# Nanobody variants against the copper resistance protein CopZ

A lysine on one strand of CopZ, a copper resistance protein from Eubacteriales, lies where the starting nanobody's CDR1 and CDR3 loops meet the target. The site also takes in other lysines and a hydrophobic helical stretch near the C-terminus.

Target sequence: MFKITVDVDGMQCGMCENHVNEAVRGAFPVKKVSSSHSKKQTVIITEQDIDEQELKAVIDGTGYESGAVKKEPYEKKGLFGFMK

Starting binder sequence: EVQLVESGGGLVQPGRSLTLSCAASGFTSDDFNDGWYRQAPGKQRELVAAIDDSSITYADSVKGRFTISRDNAKNSIYLQMNSLRPEDTALYYCARADERIFEPPKIYWGQGTQVTVSS

Backbone model:
Amino acid sequence: MFKITVDVDGMQCGMCENHVNEAVRGAFPVKKVSSSHSKKQTVIITEQDIDEQELKAVIDGTGYESGAVKKEPYEKKGLFGFMK
Amino acid sequence: EVQLVESGGGLVQPGRSLTLSCAASGFTSDDFNDGWYRQAPGKQRELVAAIDDSSITYADSVKGRFTISRDNAKNSIYLQMNSLRPEDTALYYCARADERIFEPPKIYWGQGTQVTVSS
């Protein structure tokens, strides 16, 4: 799995965050997407790699401004590790 | 609004089978660790079985008798309980763990379904 972090400027509240999240979910088969207006980031967990330019275009299409993209391997911790 | 609803509990004789179901609704991702827990009167809640995308785990006391599964298309988690014993009598809970990105992990619980194994 991949963890993709995108800088996103212009989000001001939770509704802005949800708008970006829904746009990403509608465009790509992601496992999870979450956005934070305070951290100015959108983070995506996906099994399939996503083309950087396509991702930025989707986010820019929401009216917010995408910036740097970081991709890194992701490993899920699991329920037992969480519960310990 | 997220919700987990268990069903399929009841009163059965020892050696019989039950299938528990858990319907999940209102969740917007599919990156979850799901499980079944149980609590007998006067005891602590204990893990029965857990499932994620890559692994399944069982409590030693139910191995070979219980099977957890899930159907992501139906947003449902199942527990097949075979060869039931009186010691399996408990309130059974569906649980879903969300390893959230910008917040601490959160566990969602159902209200539980009673399983009673008695002759």
């Amino acid at each position: 799995m991949f963890k993709i972090t995108v800088d996103v400027d212009g989000m001001q509240c939770g509704m802005c965050e949800n708008h970006v999240n829904e746009a990403v979910r509608g465009a790509f088969p992601v496992k999870k997407v979450s956005s934070s207006h305070s951290k100015k980031q959108t983070v995506i967990i996906t099994e399939q790699d996503i083309d950087e330019q396509e991702l930025k275009a989707v986010i820019d299409g929401t009216g917010y401004e995408s910036g740097a993209v970081k991709k890194e391997p992701y490993e899920k911790k699991g329920l037992f590790g969480f519960m310990k | 609004e997220v919700q987990l609803v268990e069903s399929g509990g009841g009163l059965v004789q020892p050696g019989r089978s039950l299938t528990l179901s858990c319907a999940a609704s209102g969740f917007t991702s599919d990156d979850f660790n799901d499980g079944w827990y149980r609590q007998a009167p006067g005891k602590q809640r204990e893990l029965v079985a857990a499932i994620d995308d890559s692994s399944i785990t069982y409590a030693d006391s139910v191995k070979g008798r219980f099977t957890i599964s899930r159907d992501n298309a139906k947003n449902s988690i199942y527990l097949q309980m075979n060869s039931l014993r009186p010691e399996d009598t408990a309130l059974y809970y569906c649980a879903r763990a969300d390893e959230r990105i910008f917040e601490p992990p959160k566990i969602y619980w159902g209200q539980g379904t009673q399983v009673t194994v008695s002759s």

That lysine is target Lys32. Numbering runs sequentially along each chain, without an antibody scheme. All complexes here are computed models, and all binding outcomes are predictions drawn from them rather than measurements. Each trial makes its swaps in the running best, initially the starting binder.

## Trial 1: Binder Glu99

Threonine in place of Glu99, in CDR3, is a predicted loss for binding. The glutamate rests against target Lys77 and hydrogen-bonds to the backbone of Lys77 and Gly78, while its own backbone bonds to Lys32. The variant has no reliable pose, but a short, neutral side chain plausibly suits this lysine-rich loop less well than an acid.

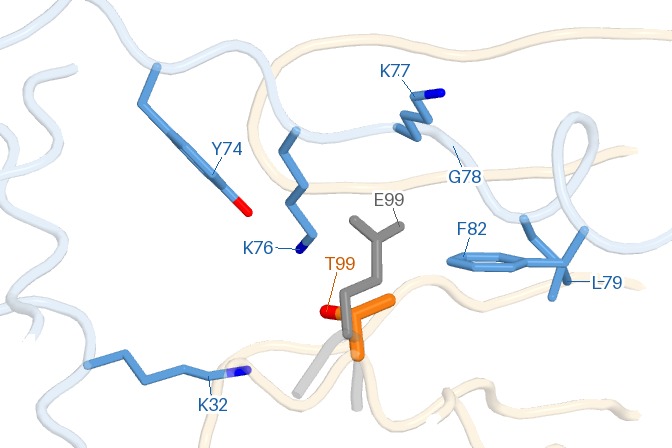
Threonine (orange) in place of Glu99 (gray), with target residues including Lys32, Lys77 and Gly78 in blue. Dashes in these pictures mark polar contacts in a single prediction; the description keeps to bonds found in a majority of the models.

## Trial 2: Binder Ile101

A conservative CDR3 swap, leucine in place of Ile101, weakens predicted binding. Isoleucine lies against the target's strand residues Lys32, Ser34 and Val43, and leucine's placement is uncertain. Since the two are alike in size and hydrophobicity, the position of the branch probably matters.

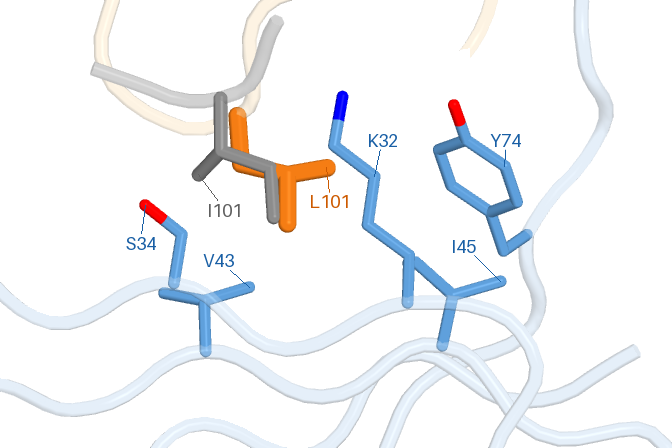
Leucine in place of Ile101, with target Lys32, Ser34, Val43 and Ile45.

## Trial 3: Binder Ile107

Against the running best, phenylalanine in place of Ile107 in CDR3 likely ties on modelled binding. Contact shifts from target Phe82 to Leu79, apparently an even trade of hydrophobic partners. Elsewhere, binder Glu99 gains contact with target Lys76, binder Ala97 leaves Phe82, and binder Thr28 loses its backbone hydrogen bond to target Arg25. The swap is not kept.

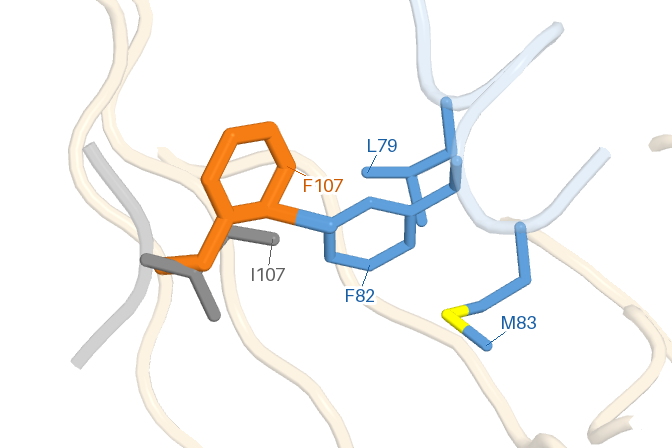
Phenylalanine in place of Ile107, with target Leu79, Phe82 and Met83.

## Trial 4: Binder Phe102 and Pro105

With tyrosine in place of Phe102 and alanine in place of Pro105, both in CDR3, predicted affinity falls sharply. Phe102 covers target Ser34, Ser35, Ser36, Lys39, Gln41 and Val43, whereas Pro105 has no lasting contact. The variant cannot be placed with confidence. The added hydroxyl may fit poorly, or the loop may need proline's stiffness; this trial cannot separate the two.

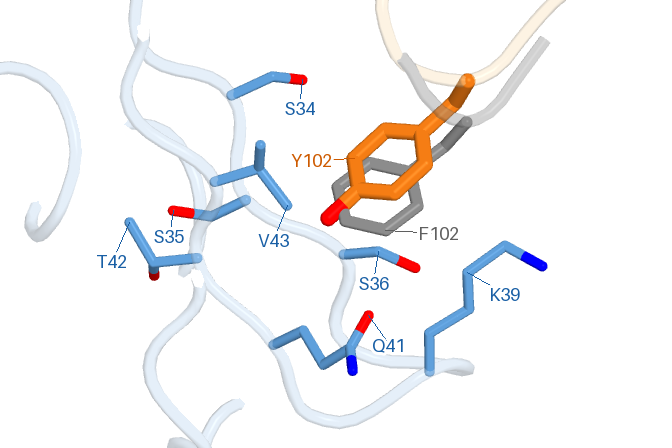
Tyrosine in place of Phe102, with target Ser34 to Ser36, Lys39, Gln41 and Val43.

## Trial 5: Binder Phe32 and Pro105

Arginine in place of Phe32 in CDR1, with glutamine in place of Pro105 in CDR3, renders the modelled binder less sticky toward the target. Phe32 hydrogen-bonds through its backbone to target Lys76, and Pro105 has no consistent partner. No dependable pose emerges for the variant. Positive charge near Lys76 and a looser CDR3 are both possible causes.

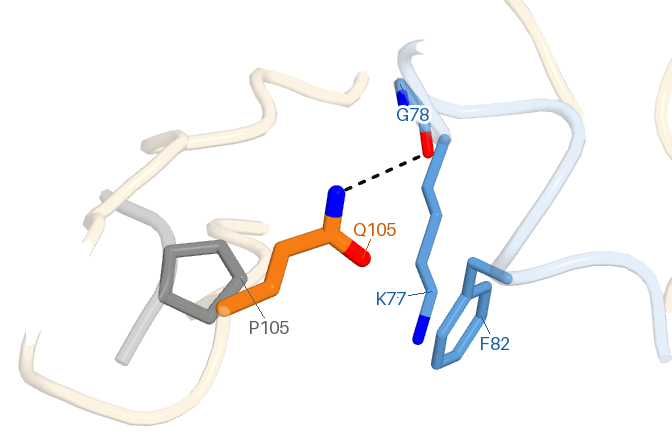
Glutamine in place of Pro105, with target Lys77, Gly78 and Phe82.

## Trial 6: Binder Ser29

Aspartate in place of Ser29 in CDR1, compared with the running best, is predicted to enhance affinity. It keeps serine's contact with target Lys32 and adds a salt bridge to Arg25, so complementary charge probably explains the gain. The binder's backbone gains a hydrogen bond from Asp30 to target Lys31 and loses that from Thr28 to Arg25. This variant becomes the running best.

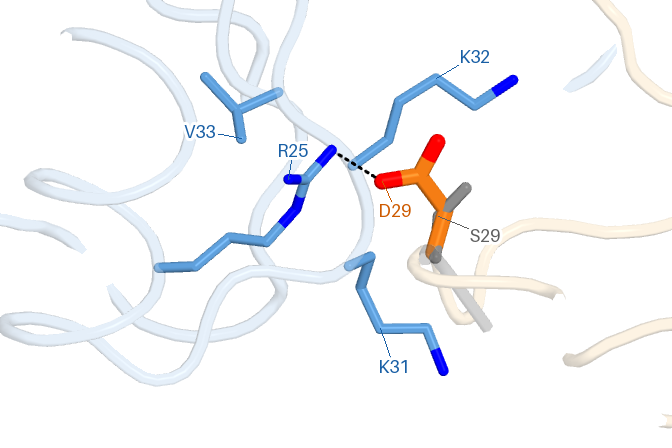
Aspartate in place of Ser29, with target Arg25, Lys31 and Lys32.

## Trial 7: Binder Ile107

Valine in place of Ile107 in CDR3 is computed to be about binding-neutral. In the current running best, isoleucine touches target Met83, while the smaller valine holds no regular contact. That contact therefore seems to contribute little. Isoleucine stays.

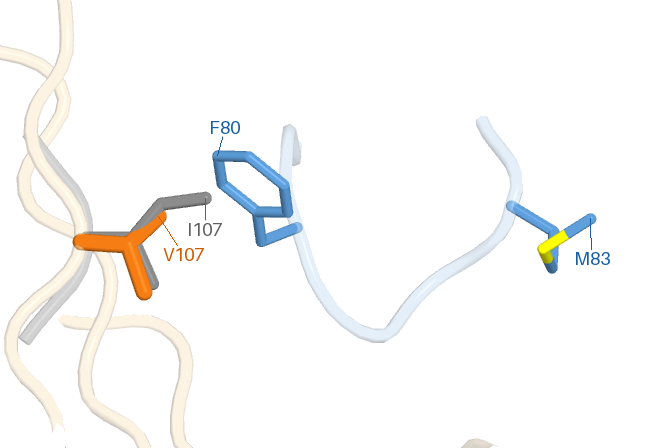
Valine in place of Ile107, with target Phe80 and Met83.

## Trial 8: Binder Phe102

A lone CDR3 swap, methionine in place of Phe102, greatly weakens predicted binding. The ring spans the target surface from Ser34 to Ser36 across to Lys39, Gln41 and Val43, and the methionine variant finds no convincing pose. A flexible chain apparently cannot stand in for a flat ring. Trial 4 is consistent with a preference for phenylalanine itself, though its second swap clouds the comparison.

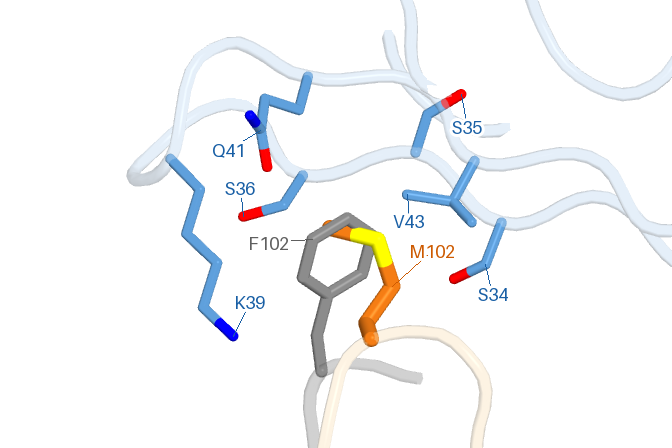
Methionine in place of Phe102, with target Ser34 to Ser36, Lys39, Gln41 and Val43.

## Trial 9: Binder Asp29

Against the running best, proline in place of Asp29 in CDR1 likely loses on modelled binding. Proline gives up the salt bridge to target Arg25 and the contact with Lys32. Its neighbours Thr28 and Asp30 lose hydrogen bonds to target Arg25 and Lys31 respectively, suggesting that the rigid ring distorts the loop. New contacts, including a salt bridge from Asp30 to Lys32, do not appear to compensate.

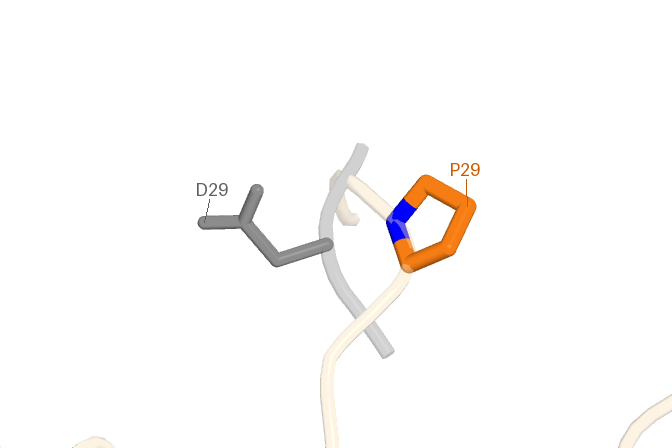
Proline in place of Asp29, with the old binder laid onto the new pose and no target residue near enough to draw.

## Trial 10: Binder Ala50 and Ile107

With glutamate in place of Ala50 in CDR2 and leucine in place of Ile107 in CDR3, expected affinity is reduced. Glutamate keeps alanine's contact with target Leu79, bonds to its backbone and reaches Gly78. Leucine meets target Phe82 instead of Met83, and binder Ala97 picks up Leu79. However, CDR1 loses hydrogen bonds to target Arg25 and Lys31. Those losses may outweigh the added contacts, but neither swap can be blamed alone.

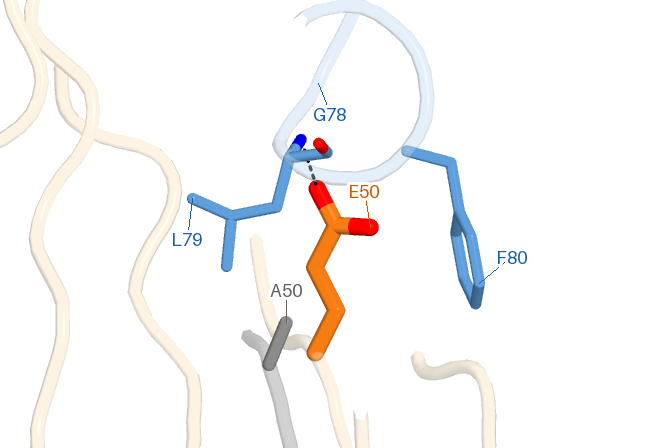
Glutamate in place of Ala50, with target Gly78, Leu79 and Phe80.

## Trial 11: Binder Ala97

Aspartate in place of Ala97 in CDR3 leaves the modelled binder about as sticky as before. Alanine has no persistent contact in the running best, while aspartate lies against target Leu79 and Phe82. These hydrophobic side chains offer an acid no charge partner, which may be why the contact brings no benefit. Alanine stays.

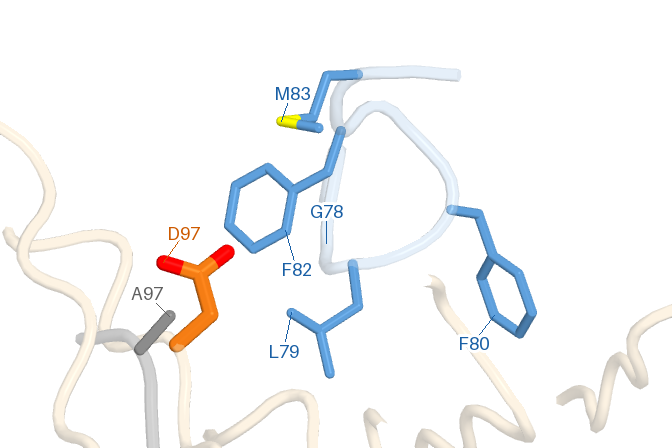
Aspartate in place of Ala97, with target Leu79, Phe80 and Phe82.

## Trial 12: Binder Ile101

Lysine in place of Ile101 in CDR3, compared with the running best, is predicted to reduce affinity severely. Isoleucine fits against target Lys32, Ser34 and Val43, and the variant yields no trustworthy pose. Like leucine, lysine changes the shape, but it would also put positive charge beside Lys32, which could explain the larger loss.

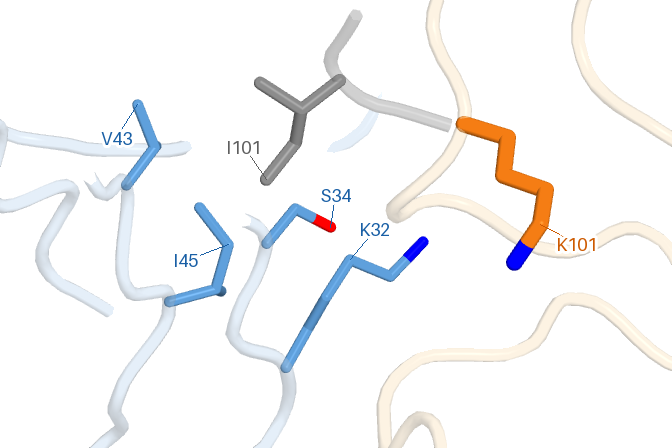
Lysine in place of Ile101, laid onto the earlier design's pose, with target Lys32, Ser34, Val43 and Ile45.

## Trial 13: Binder Asp52

Proline in place of Asp52 in CDR2 is roughly binding-neutral in the prediction. Aspartate only grazes target Lys76, Gly78 and Leu79, and proline makes no sustained contact, so little seems at stake. Binder Asp31 gains a hydrogen bond to target Tyr74, while binder Thr28 loses its bond to Arg25 and binder Asp53 its salt bridge to Lys31. The swap is not carried forward.

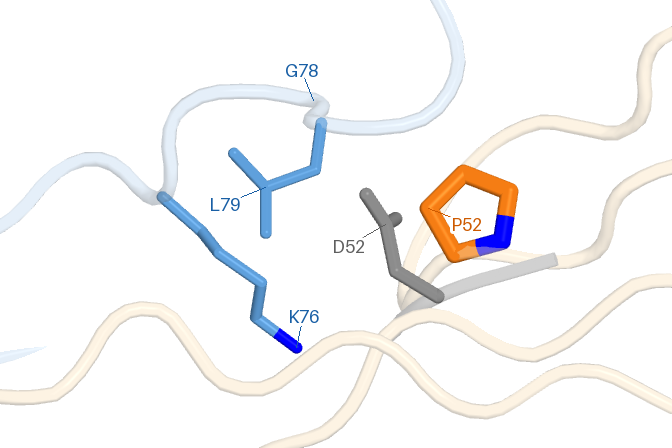
Proline in place of Asp52, with target Lys76, Gly78 and Leu79.

## Trial 14: Binder Ala97 and Glu99

A paired CDR3 change, glutamate in place of Ala97 and aspartate in place of Glu99, leaves predicted binding about as is. Position 99 keeps its backbone hydrogen bond to target Lys32, and its contact with target Phe82 passes to position 97. Set beside the threonine result, this hints that either acid serves at 99, although Glu97 could be compensating. Neither swap is kept.

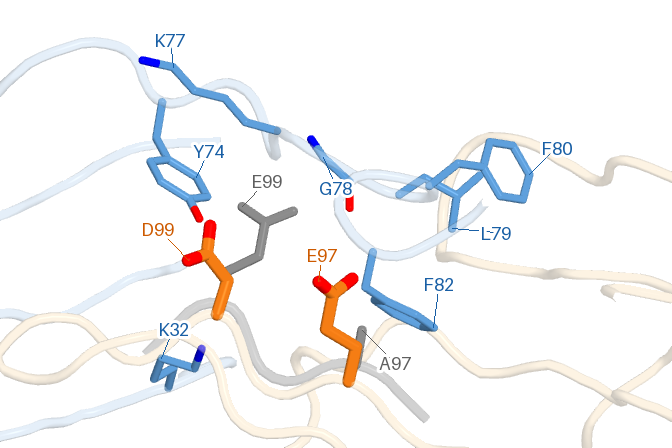
Aspartate in place of Glu99 and glutamate in place of Ala97, with target Lys32, Lys77, Leu79 and Phe82.

## Trial 15: Binder Asp31

Against the running best, lysine in place of Asp31 in CDR1 likely loses heavily on modelled binding. Aspartate nestles against target Lys31 and Lys32 and forms a salt bridge with Lys76. The variant's pose is unresolved, but reversing the charge among these lysines would be expected to turn attraction into repulsion.

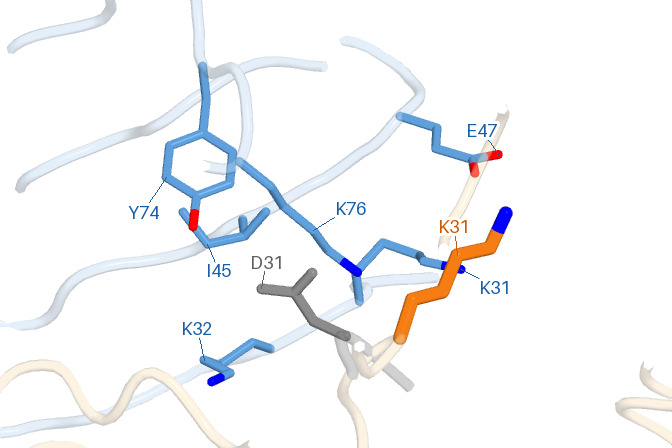
Lysine in place of Asp31, laid onto the earlier design's pose, with target Lys31, Lys32 and Lys76.

## Trial 16: Binder Asn33 and Ser55

With aspartate in place of Asn33 in CDR1 and arginine in place of Ser55 in CDR2, predicted affinity improves. Asparagine hydrogen-bonds to the backbone of target Gly78. Aspartate instead forms a salt bridge with target Lys76, bonds to the Leu79 backbone and leans on Phe80. Position 55 only brushes the target, before and after. The contacts point to Asp33, but no variant isolates it. Both swaps enter the running best.

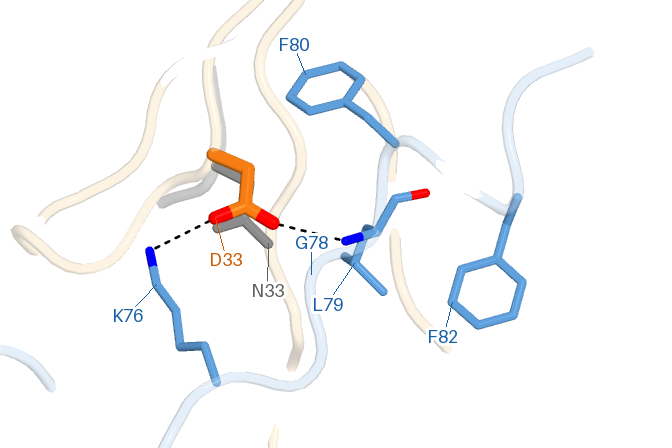
Aspartate in place of Asn33, with target Lys76, Gly78, Leu79 and Phe80.

## Trial 17: Binder Phe32

Tyrosine in place of Phe32 in CDR1 renders the modelled binder stickier toward the target. Its own contacts do not explain this: a backbone hydrogen bond to target Lys76 gives way to a glancing touch. Elsewhere, binder Asp29 moves its salt bridge from target Arg25 to Lys32, binder Asp30 settles against Lys31, and binder Glu99 loses its backbone bond to Lys32. The benefit may come indirectly from how CDR1 sits. Tyrosine is carried forward.

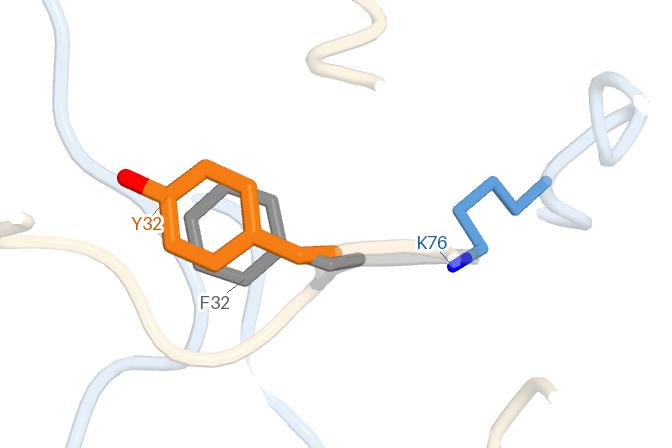
Tyrosine in place of Phe32, with target Lys76.

## Trial 18: Binder Arg55 and Asp98

Asparagine in place of Arg55 in CDR2, with glutamate in place of Asp98 in CDR3, is predicted to reduce affinity far below the running best. Position 55 goes from marginal contact to nothing steady. Asp98 forms a salt bridge with target Lys32, whereas glutamate only skims Lys32 and Leu79. Binder Glu99 loses its hold on target Lys77 and Gly78, though it regains its backbone bond to Lys32, and binder Asp31 gains a salt bridge to Lys76. The longer acid may unsettle CDR3, but it is not tested alone.

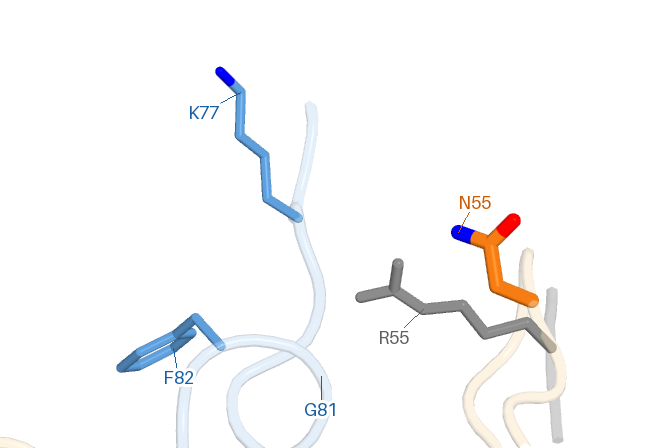
Asparagine in place of Arg55, with target Lys77, Gly81 and Phe82.

## The overall best design

The best design is that of trial 17, with aspartate in place of Ser29, tyrosine in place of Phe32, aspartate in place of Asn33 and arginine in place of Ser55. Its predicted binding is far better than the start's, and its interface is modelled with moderate confidence.

Final binder sequence: EVQLVESGGGLVQPGRSLTLSCAASGFTDDDYDDGWYRQAPGKQRELVAAIDDSRITYADSVKGRFTISRDNAKNSIYLQMNSLRPEDTALYYCARADERIFEPPKIYWGQGTQVTVSS

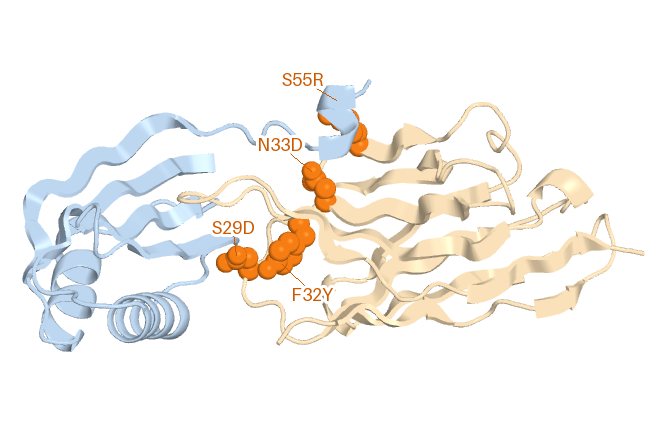
The whole final complex, with the target pale blue, the binder pale orange and side chains that differ from the start as orange spheres.

## What CopZ wants from a binder

The predictions favor an acidic face toward target Lys31, Lys32 and Lys76. Binder aspartates at 29, 30, 31, 33, 53 and 98 supply it, with the cleanest evidence at 29 and 31. An acid is also favored at 99, where glutamate reaches the target's Lys77 and Gly78 backbone, and tyrosine is preferred to phenylalanine at 32.

Against the target's strands around Ser34 and Val43, the predictions favor particular hydrophobic shapes: isoleucine at binder position 101 and phenylalanine at 102. Binder positions 52, 97 and 107 are more tolerant.

The swaps to avoid, by these predictions, are lysine at 31 or 101, proline at 29, threonine at 99, and even seemingly mild ones such as leucine at 101 or methionine at 102. Lengthening Asp98, replacing Pro105, or placing glutamate at 50, arginine at 32 or tyrosine at 102 also warrants caution, though each is seen only alongside another swap.